Sequence variants of a nanobody against a Pseudomonas DUF1654 domain-containing protein

Target, a DUF1654 domain-containing protein from Pseudomonas: MASVAHKLVATMSPVQTLAARLQTIIRSQSAQGDRYAVIYKKPDEDQHHWDQIIAAIDDTEGVHVSIQSDGAARISWYLPETLRRPECARHSSKTDH

Starting nanobody, numbered sequentially along its chain: EVQLLESGGGEVQPGGSLRLSCAASGFTFSDYSMSWYRQAPGKQREWVSTIKRSGSTNYAESVKGRFTISRDNAKNTLYLQMSSLRAEDTAVYYCATIIFYTGSSGPGGITLYWGQGTLVTVKP

Predicted starting complex, target first:
């Protein structure tokens, strides 16, 4: 028998539906080309399921999640590129009070 | 091919104990968080517990102090030790993981996998 997990996702519990939505966005051509995706939780999605799924993604080798200022999850992979300084320059550090 | 096979379910009296197992294959088990979920009849599937790669654990409030998640990376096996079982714990229990694939290998960027489940019945 192939993965029972795929069969259960097709029967559409809320947590399975959430995971499938994230997968669709991450597999998009733009996300694969950019090596990141920025994803918002929908209001009808359970916050606890969201937190657990995002934490599991972040706990994956080669993957990084950054929570953006507007609450979005920015999921990126291939860490060396995420270690570079942002291309958008700031002319001073926030810490130079 | 990713497979998750739960076992250890059965009938138990209130206050009793069971140990669930999940045999994992088809991926590098030690690289991923592992979770248990459960689904009672007529209810939505709910999160129970997660164990991270580091061994760090977290639990739903309803099971804290009664359930212990653990993993054996050498055996590719996830466990849930359940004690002080109550009628409300009656459910099908599912092992779950999220696997991220880079490049063209595997089924895509991320995939949530579930096992077939194992039934736990706490008799009145």
């Amino acid at each position: 028998m192939a993965s029972v997990a795929h069969k259960l996702v097709a029967t559409m519990s809320p947590v399975q539906t959430l995971a499938a939505r994230l997968q669709t966005i991450i597999r998009s051509q733009s996300a694969q080309g950019d090596r990141y995706a920025v994803i918002y939780k929908k209001p009808d999605e359970d916050q606890h399921h969201w937190d657990q799924i995002i934490a599991a993604i972040d706990d994956t080798e080669g993957v990084h999640v950054s929570i953006q200022s507007d609450g979005a999850a920015r999921i990126s992979w291939y860490l060396p590129e995420t270690l570079r300084r942002p291309e958008c320059a700031r002319h001073s550090s926030k810490t130079d009070h | 091919e990713v497979q998750l096979l739960e076992s250890g379910g059965g009938e138990v009296q209130p206050g009793g104990s069971l140990r669930l197992s999940c045999a994992a294959s088809g991926f590098t088990f030690s690289d991923y968080s592992m979770s248990w979920y459960r689904q009672a009849p007529g209810k939505q599937r709910e999160w129970v517990s997660t164990i991270k790669r580091s061994g760090s654990t977290n639990y739903a409030e309803s099971v804290k102090g009664r359930f212990t998640i653990s993993r054996d990376n050498a055996k590719n096996t996830l466990y849930l030790q359940m004690s002080s079982l109550r009628a409300e714990d009656t459910a099908v229990y599912y092992c779950a993981t999220i696997i991220f694939y880079t490049g063209s290998s595997g089924p895509g960027g991320i995939t949530l996998y579930w096992g077939q489940g194992t039934l736990v019945t706490v008799k009145p």

All structures and effects on binding described here are computational predictions, not laboratory measurements.

Trial 1 introduces G103L/G108A into CDR3. Put simply, the pair is predicted to make the binder hold the target far more tightly. Gly108 only grazes target Arg27, whereas Ala108, in a shifted pose, rests against target Trp77 and forms a backbone hydrogen bond to Gln32. Binder Thr102 also reaches that tryptophan. Position 103 has no steady contact before or after, so the alanine is the likelier contributor, although neither mutation is tested alone. This variant becomes the incumbent.

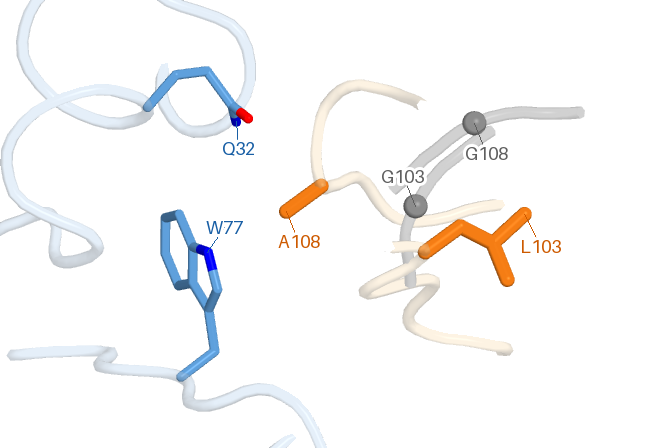
G103L/G108A with target Gln32 and Trp77, the old binder overlaid on the new pose, with old side chains gray, new ones orange and target residues blue. Dashes in these pictures mark polar contacts in a single prediction; the text goes by what most predictions agree on, which may be fewer bonds.

Trial 2, R53N/F100I, is expected to weaken the complex greatly. In CDR2, Arg53 forms salt bridges with target Asp59 and Glu61, while the shorter, neutral Asn53 makes no steady contact. In CDR3, Ile100 keeps target Ile57 and Thr60 and gains Ala56, but loses the phenylalanine's contacts with Ile26, Val63, Ile75 and Trp77. The pose shifts, and either mutation could be responsible.

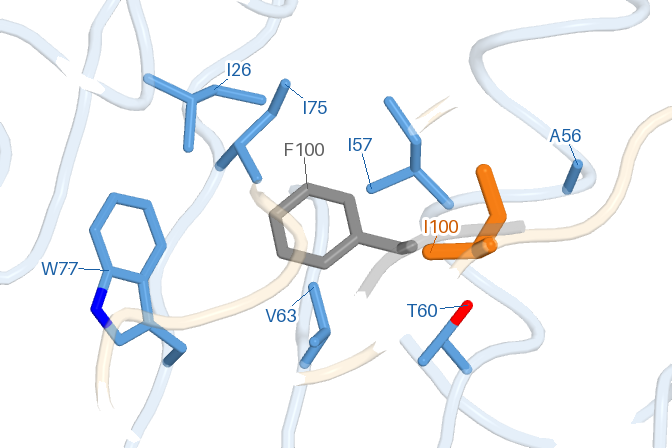
F100I among target Ile26, Ala56, Ile57, Thr60, Val63, Ile75 and Trp77.

Trial 3 tests F100L alone. Against the incumbent, it is predicted to give a far poorer binder. Of the target residues around the phenyl ring, Leu100 retains only Thr60 and Val63. Hydrophobicity alone therefore seems insufficient, and this nonpolar patch probably needs the ring's reach and broad face.

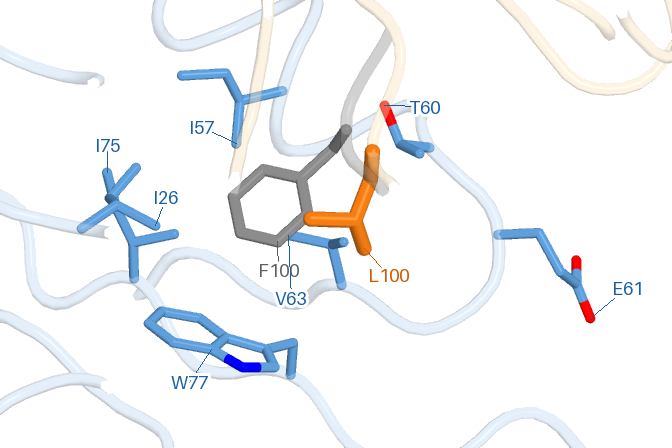
F100L with target Ile26, Ile57, Thr60, Val63, Ile75 and Trp77.

Trial 4, T102L/A108G in CDR3, makes the modelled interaction much weaker than the incumbent's. Leu102 keeps the threonine's contact with target Trp77 and adds Gly62, but the restored Gly108 loses both its Trp77 contact and its hydrogen bond to Gln32, and the pose shifts. This again suggests that alanine steadies the loop, though a penalty from Leu102 cannot be excluded.

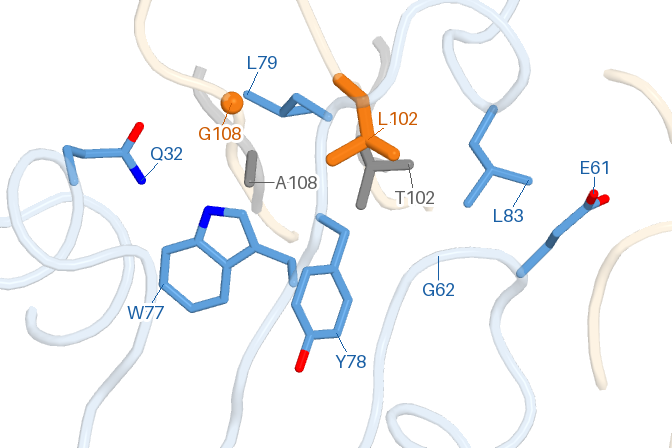
T102L/A108G near target Gln32, Gly62 and Trp77.

In trial 5, S33N in CDR1 is predicted to loosen the binder's grip. Ser33 lies against target Ala56 and hydrogen-bonds to Asp59, and Asn33 keeps only the bond. The pose shifts, and binder Lys52 and Arg53 each lose a contact with that aspartate, suggesting that the larger side chain disturbs its neighbours.

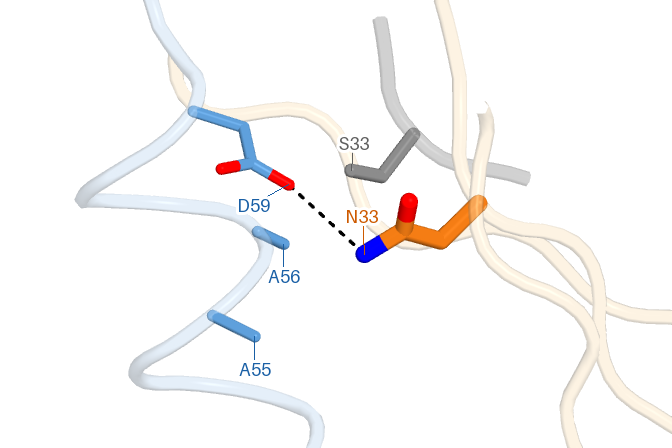
S33N beside target Ala55, Ala56 and Asp59.

Trial 6, S104G in CDR3, is expected to leave the complex about as stable as before. Ser104 only brushes target Leu83, and Gly104 has no steady partner. Binder Thr102 loses its contact with target Trp77 at little apparent cost. The mutation is not carried forward.

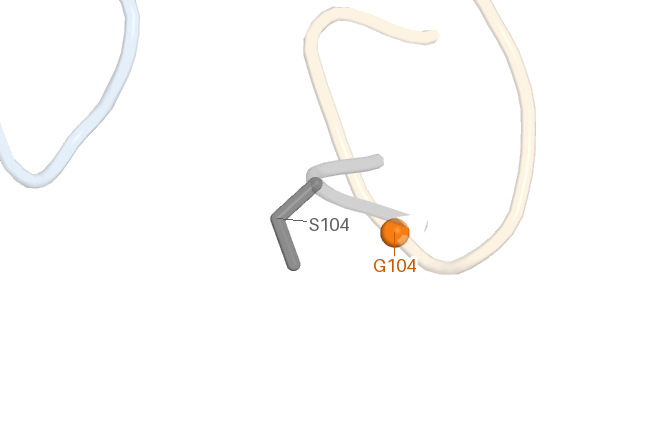
S104G, with the old binder overlaid on the new pose and no target residue near enough to draw.

Trial 7 makes Y32T in CDR1. Against the incumbent, predicted binding is essentially unchanged. Tyr32 merely skims target Thr60 and Thr32 makes no steady contact, so this aromatic ring appears dispensable. The incumbent stands.

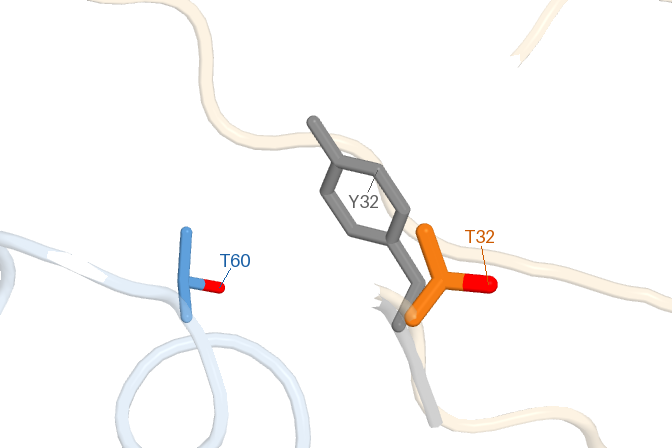
Y32T near target Thr60.

Trial 8 makes L112M in CDR3. Relative to the incumbent, the computed interaction is stronger. Leu112 touches target Val15, Gln16 and Ala19, while Met112 keeps only the valine and alanine, so the contacts do not explain the gain. The flexible, unbranched methionine may simply fit this helical surface more comfortably. The variant becomes the incumbent, carrying G103L/G108A/L112M.

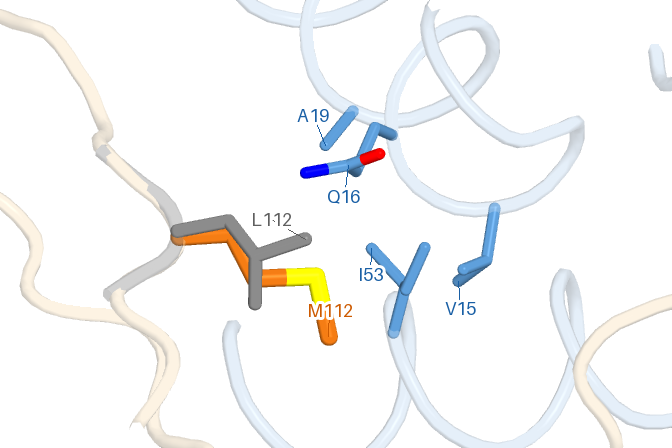
L112M with target Val15, Gln16, Ala19 and Ile53.

In trial 9, G109W in CDR3 is predicted to make the binder stick less tightly. Gly109 lightly touches target Gln23, Ile26 and Arg27. Trp109 settles against Arg27, but binder Pro107 loses its own contact with that arginine. The bulky indole may crowd the loop, or the backbone may need glycine's freedom here.

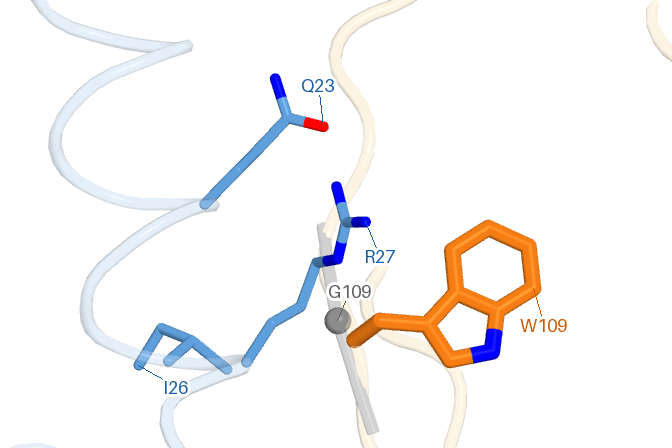
G109W beside target Gln23, Ile26 and Arg27.

Trial 10, I98L/P107M in CDR3, is expected to leave the strength of the complex about the same. Leu98 keeps target Ile53 and exchanges Ala56 for Ile57. Met107 only grazes target Arg27 and Gln32, against which the proline rests. Both mutations may be tolerated, or their effects may cancel, and neither is kept.

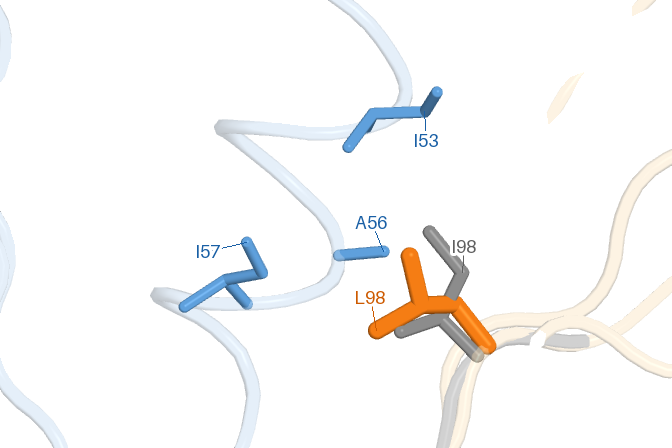
I98L with target Ile53, Ala56 and Ile57.

Trial 11, I110F/M112L in CDR3, is predicted to give a binder on a par with the incumbent. Phe110 preserves the isoleucine's contacts with target Leu22, Gln23, Ile26 and Ile57 and adds Ala19, while Leu112 keeps Ala19 but loses Val15. Since trial 8 favors methionine at 112, the phenylalanine may be offsetting the reversion, but it is not tested alone. The incumbent is retained.

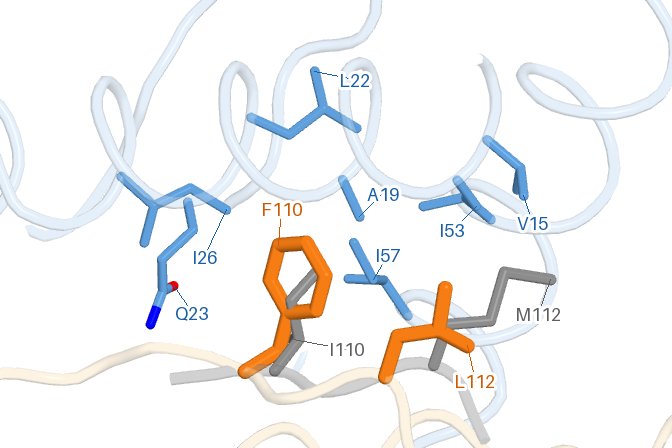
I110F/M112L with target Val15, Ala19, Leu22, Gln23, Ile26 and Ile57.

Trial 12, R53L/F100L, makes the modelled interaction far weaker than the incumbent's. The variant cannot be placed on the target with confidence, so its contacts are unknown. It lacks both the charge that pairs with target Asp59 and the ring that lies against Ile57, Thr60, Val63 and Trp77. F100L is already costly alone in trial 3, leaving the share due to R53L uncertain.

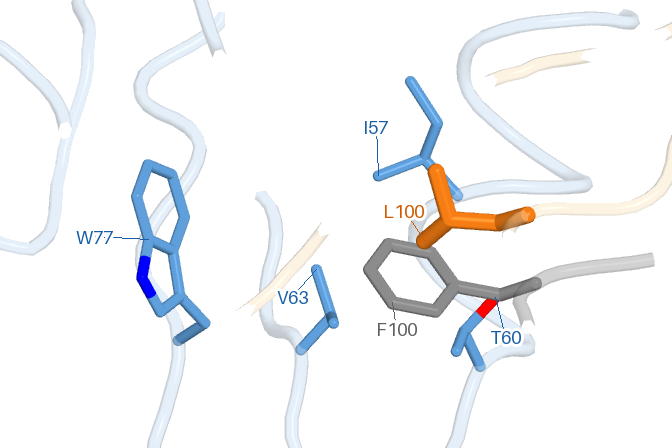
F100L with target Ile57, Thr60, Val63 and Trp77.

In trial 13, S33N/I110L is predicted to make the binder hold less tightly. As in trial 5, Asn33 loses target Ala56, and binder Lys52 and Arg53 each give up a contact with target Asp59. Leu110 keeps the backbone hydrogen bond to target Gln23 and touches Ala19 and Ile57, but no longer Leu22 or Ile26. S33N could account for the decline, so the leucine is not necessarily harmful.

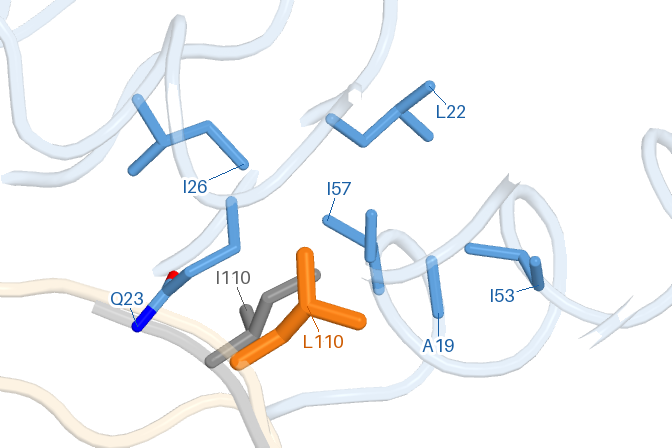
I110L among target Ala19, Leu22, Gln23, Ile26 and Ile57.

Trial 14, R53H/I110S, is expected to weaken the complex severely. His53 still hydrogen-bonds to target Asp59 but forms no salt bridge, consistent with a largely uncharged side chain. The small, polar Ser110 keeps only the backbone bond to target Gln23, surrendering the packing against Leu22, Gln23, Ile26 and Ile57. Both losses plausibly matter, and this trial cannot separate them.

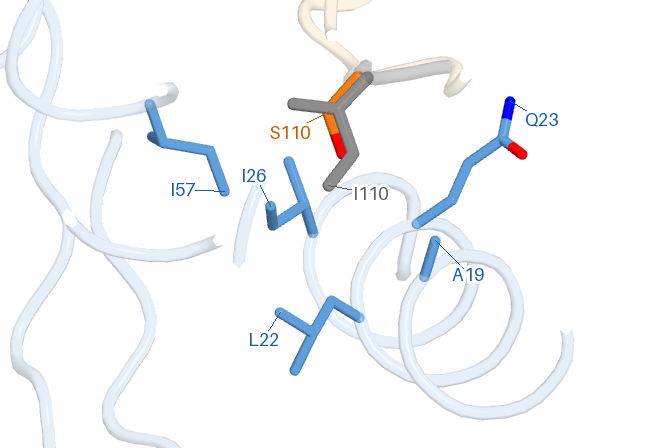
I110S with target Ala19, Leu22, Gln23, Ile26 and Ile57.

Trial 15 tests S33H. Against the incumbent, it is predicted to give a much poorer binder. His33 touches target Ala56 but loses the hydrogen bond to Asp59. Asparagine keeps only the bond and histidine only the packing, which suggests that serine suits this site because it is small enough to provide both.

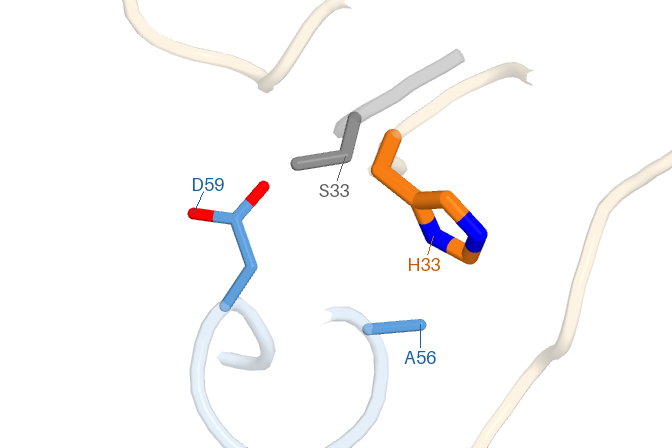
S33H beside target Ala56 and Asp59.

Trial 16 tests F100I alone. Relative to the incumbent, the computed interaction is far weaker. Ile100 retains target Ile57, Thr60 and Val63 but does not reach Trp77, and binder Pro107 loses target Arg27. Leucine also misses Trp77 in trial 3, so contact between the two aromatic side chains may be much of what phenylalanine contributes.

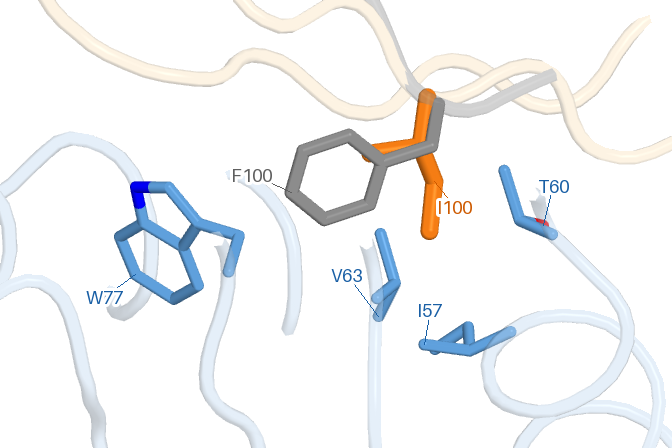
F100I with target Ile57, Thr60, Val63 and Trp77.

The best design overall is the incumbent from trial 8, G103L/G108A/L112M. It is predicted to bind far better than the starting nanobody, and its interface is modelled with confidence.

Its sequence is: EVQLLESGGGEVQPGGSLRLSCAASGFTFSDYSMSWYRQAPGKQREWVSTIKRSGSTNYAESVKGRFTISRDNAKNTLYLQMSSLRAEDTAVYYCATIIFYTLSSGPAGITMYWGQGTLVTVKP

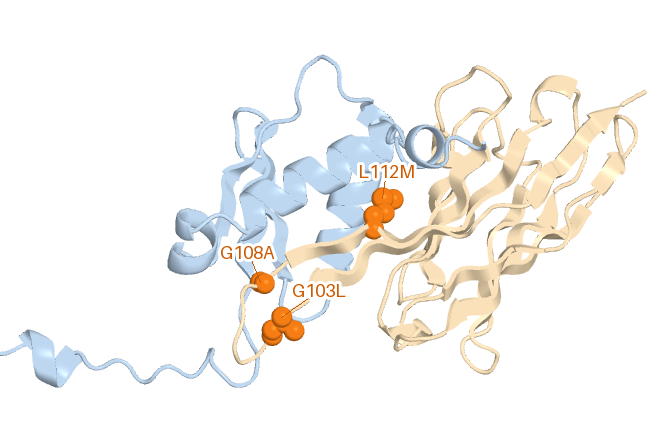
The whole final complex, with the target pale blue, the binder pale orange and side chains that differ from the start as orange spheres.

The predictions favor a binder that covers this target's nonpolar surface with CDR3. Binder position 100 is best served by phenylalanine, which spans target Ile57, Thr60, Val63 and Trp77. Position 110 appears to need a sizeable hydrophobic side chain, such as isoleucine or phenylalanine, against target Leu22 and Ile26. At 112, methionine is preferred to leucine beside target Val15 and Ala19. Alanine at 108, introduced together with Leu103, is favored next to target Gln32 and Trp77. The main polar anchor appears to be target Asp59, met by a small hydrogen-bonding serine at binder position 33 and probably a positive charge at 53, although Arg53 is only ever replaced alongside another mutation.

The predictions disfavor leucine or isoleucine at binder position 100, larger polar residues at 33 and tryptophan at 109. On the less direct evidence of paired mutations, they also disfavor glycine at 108, serine at 110 and loss of the charge at 53.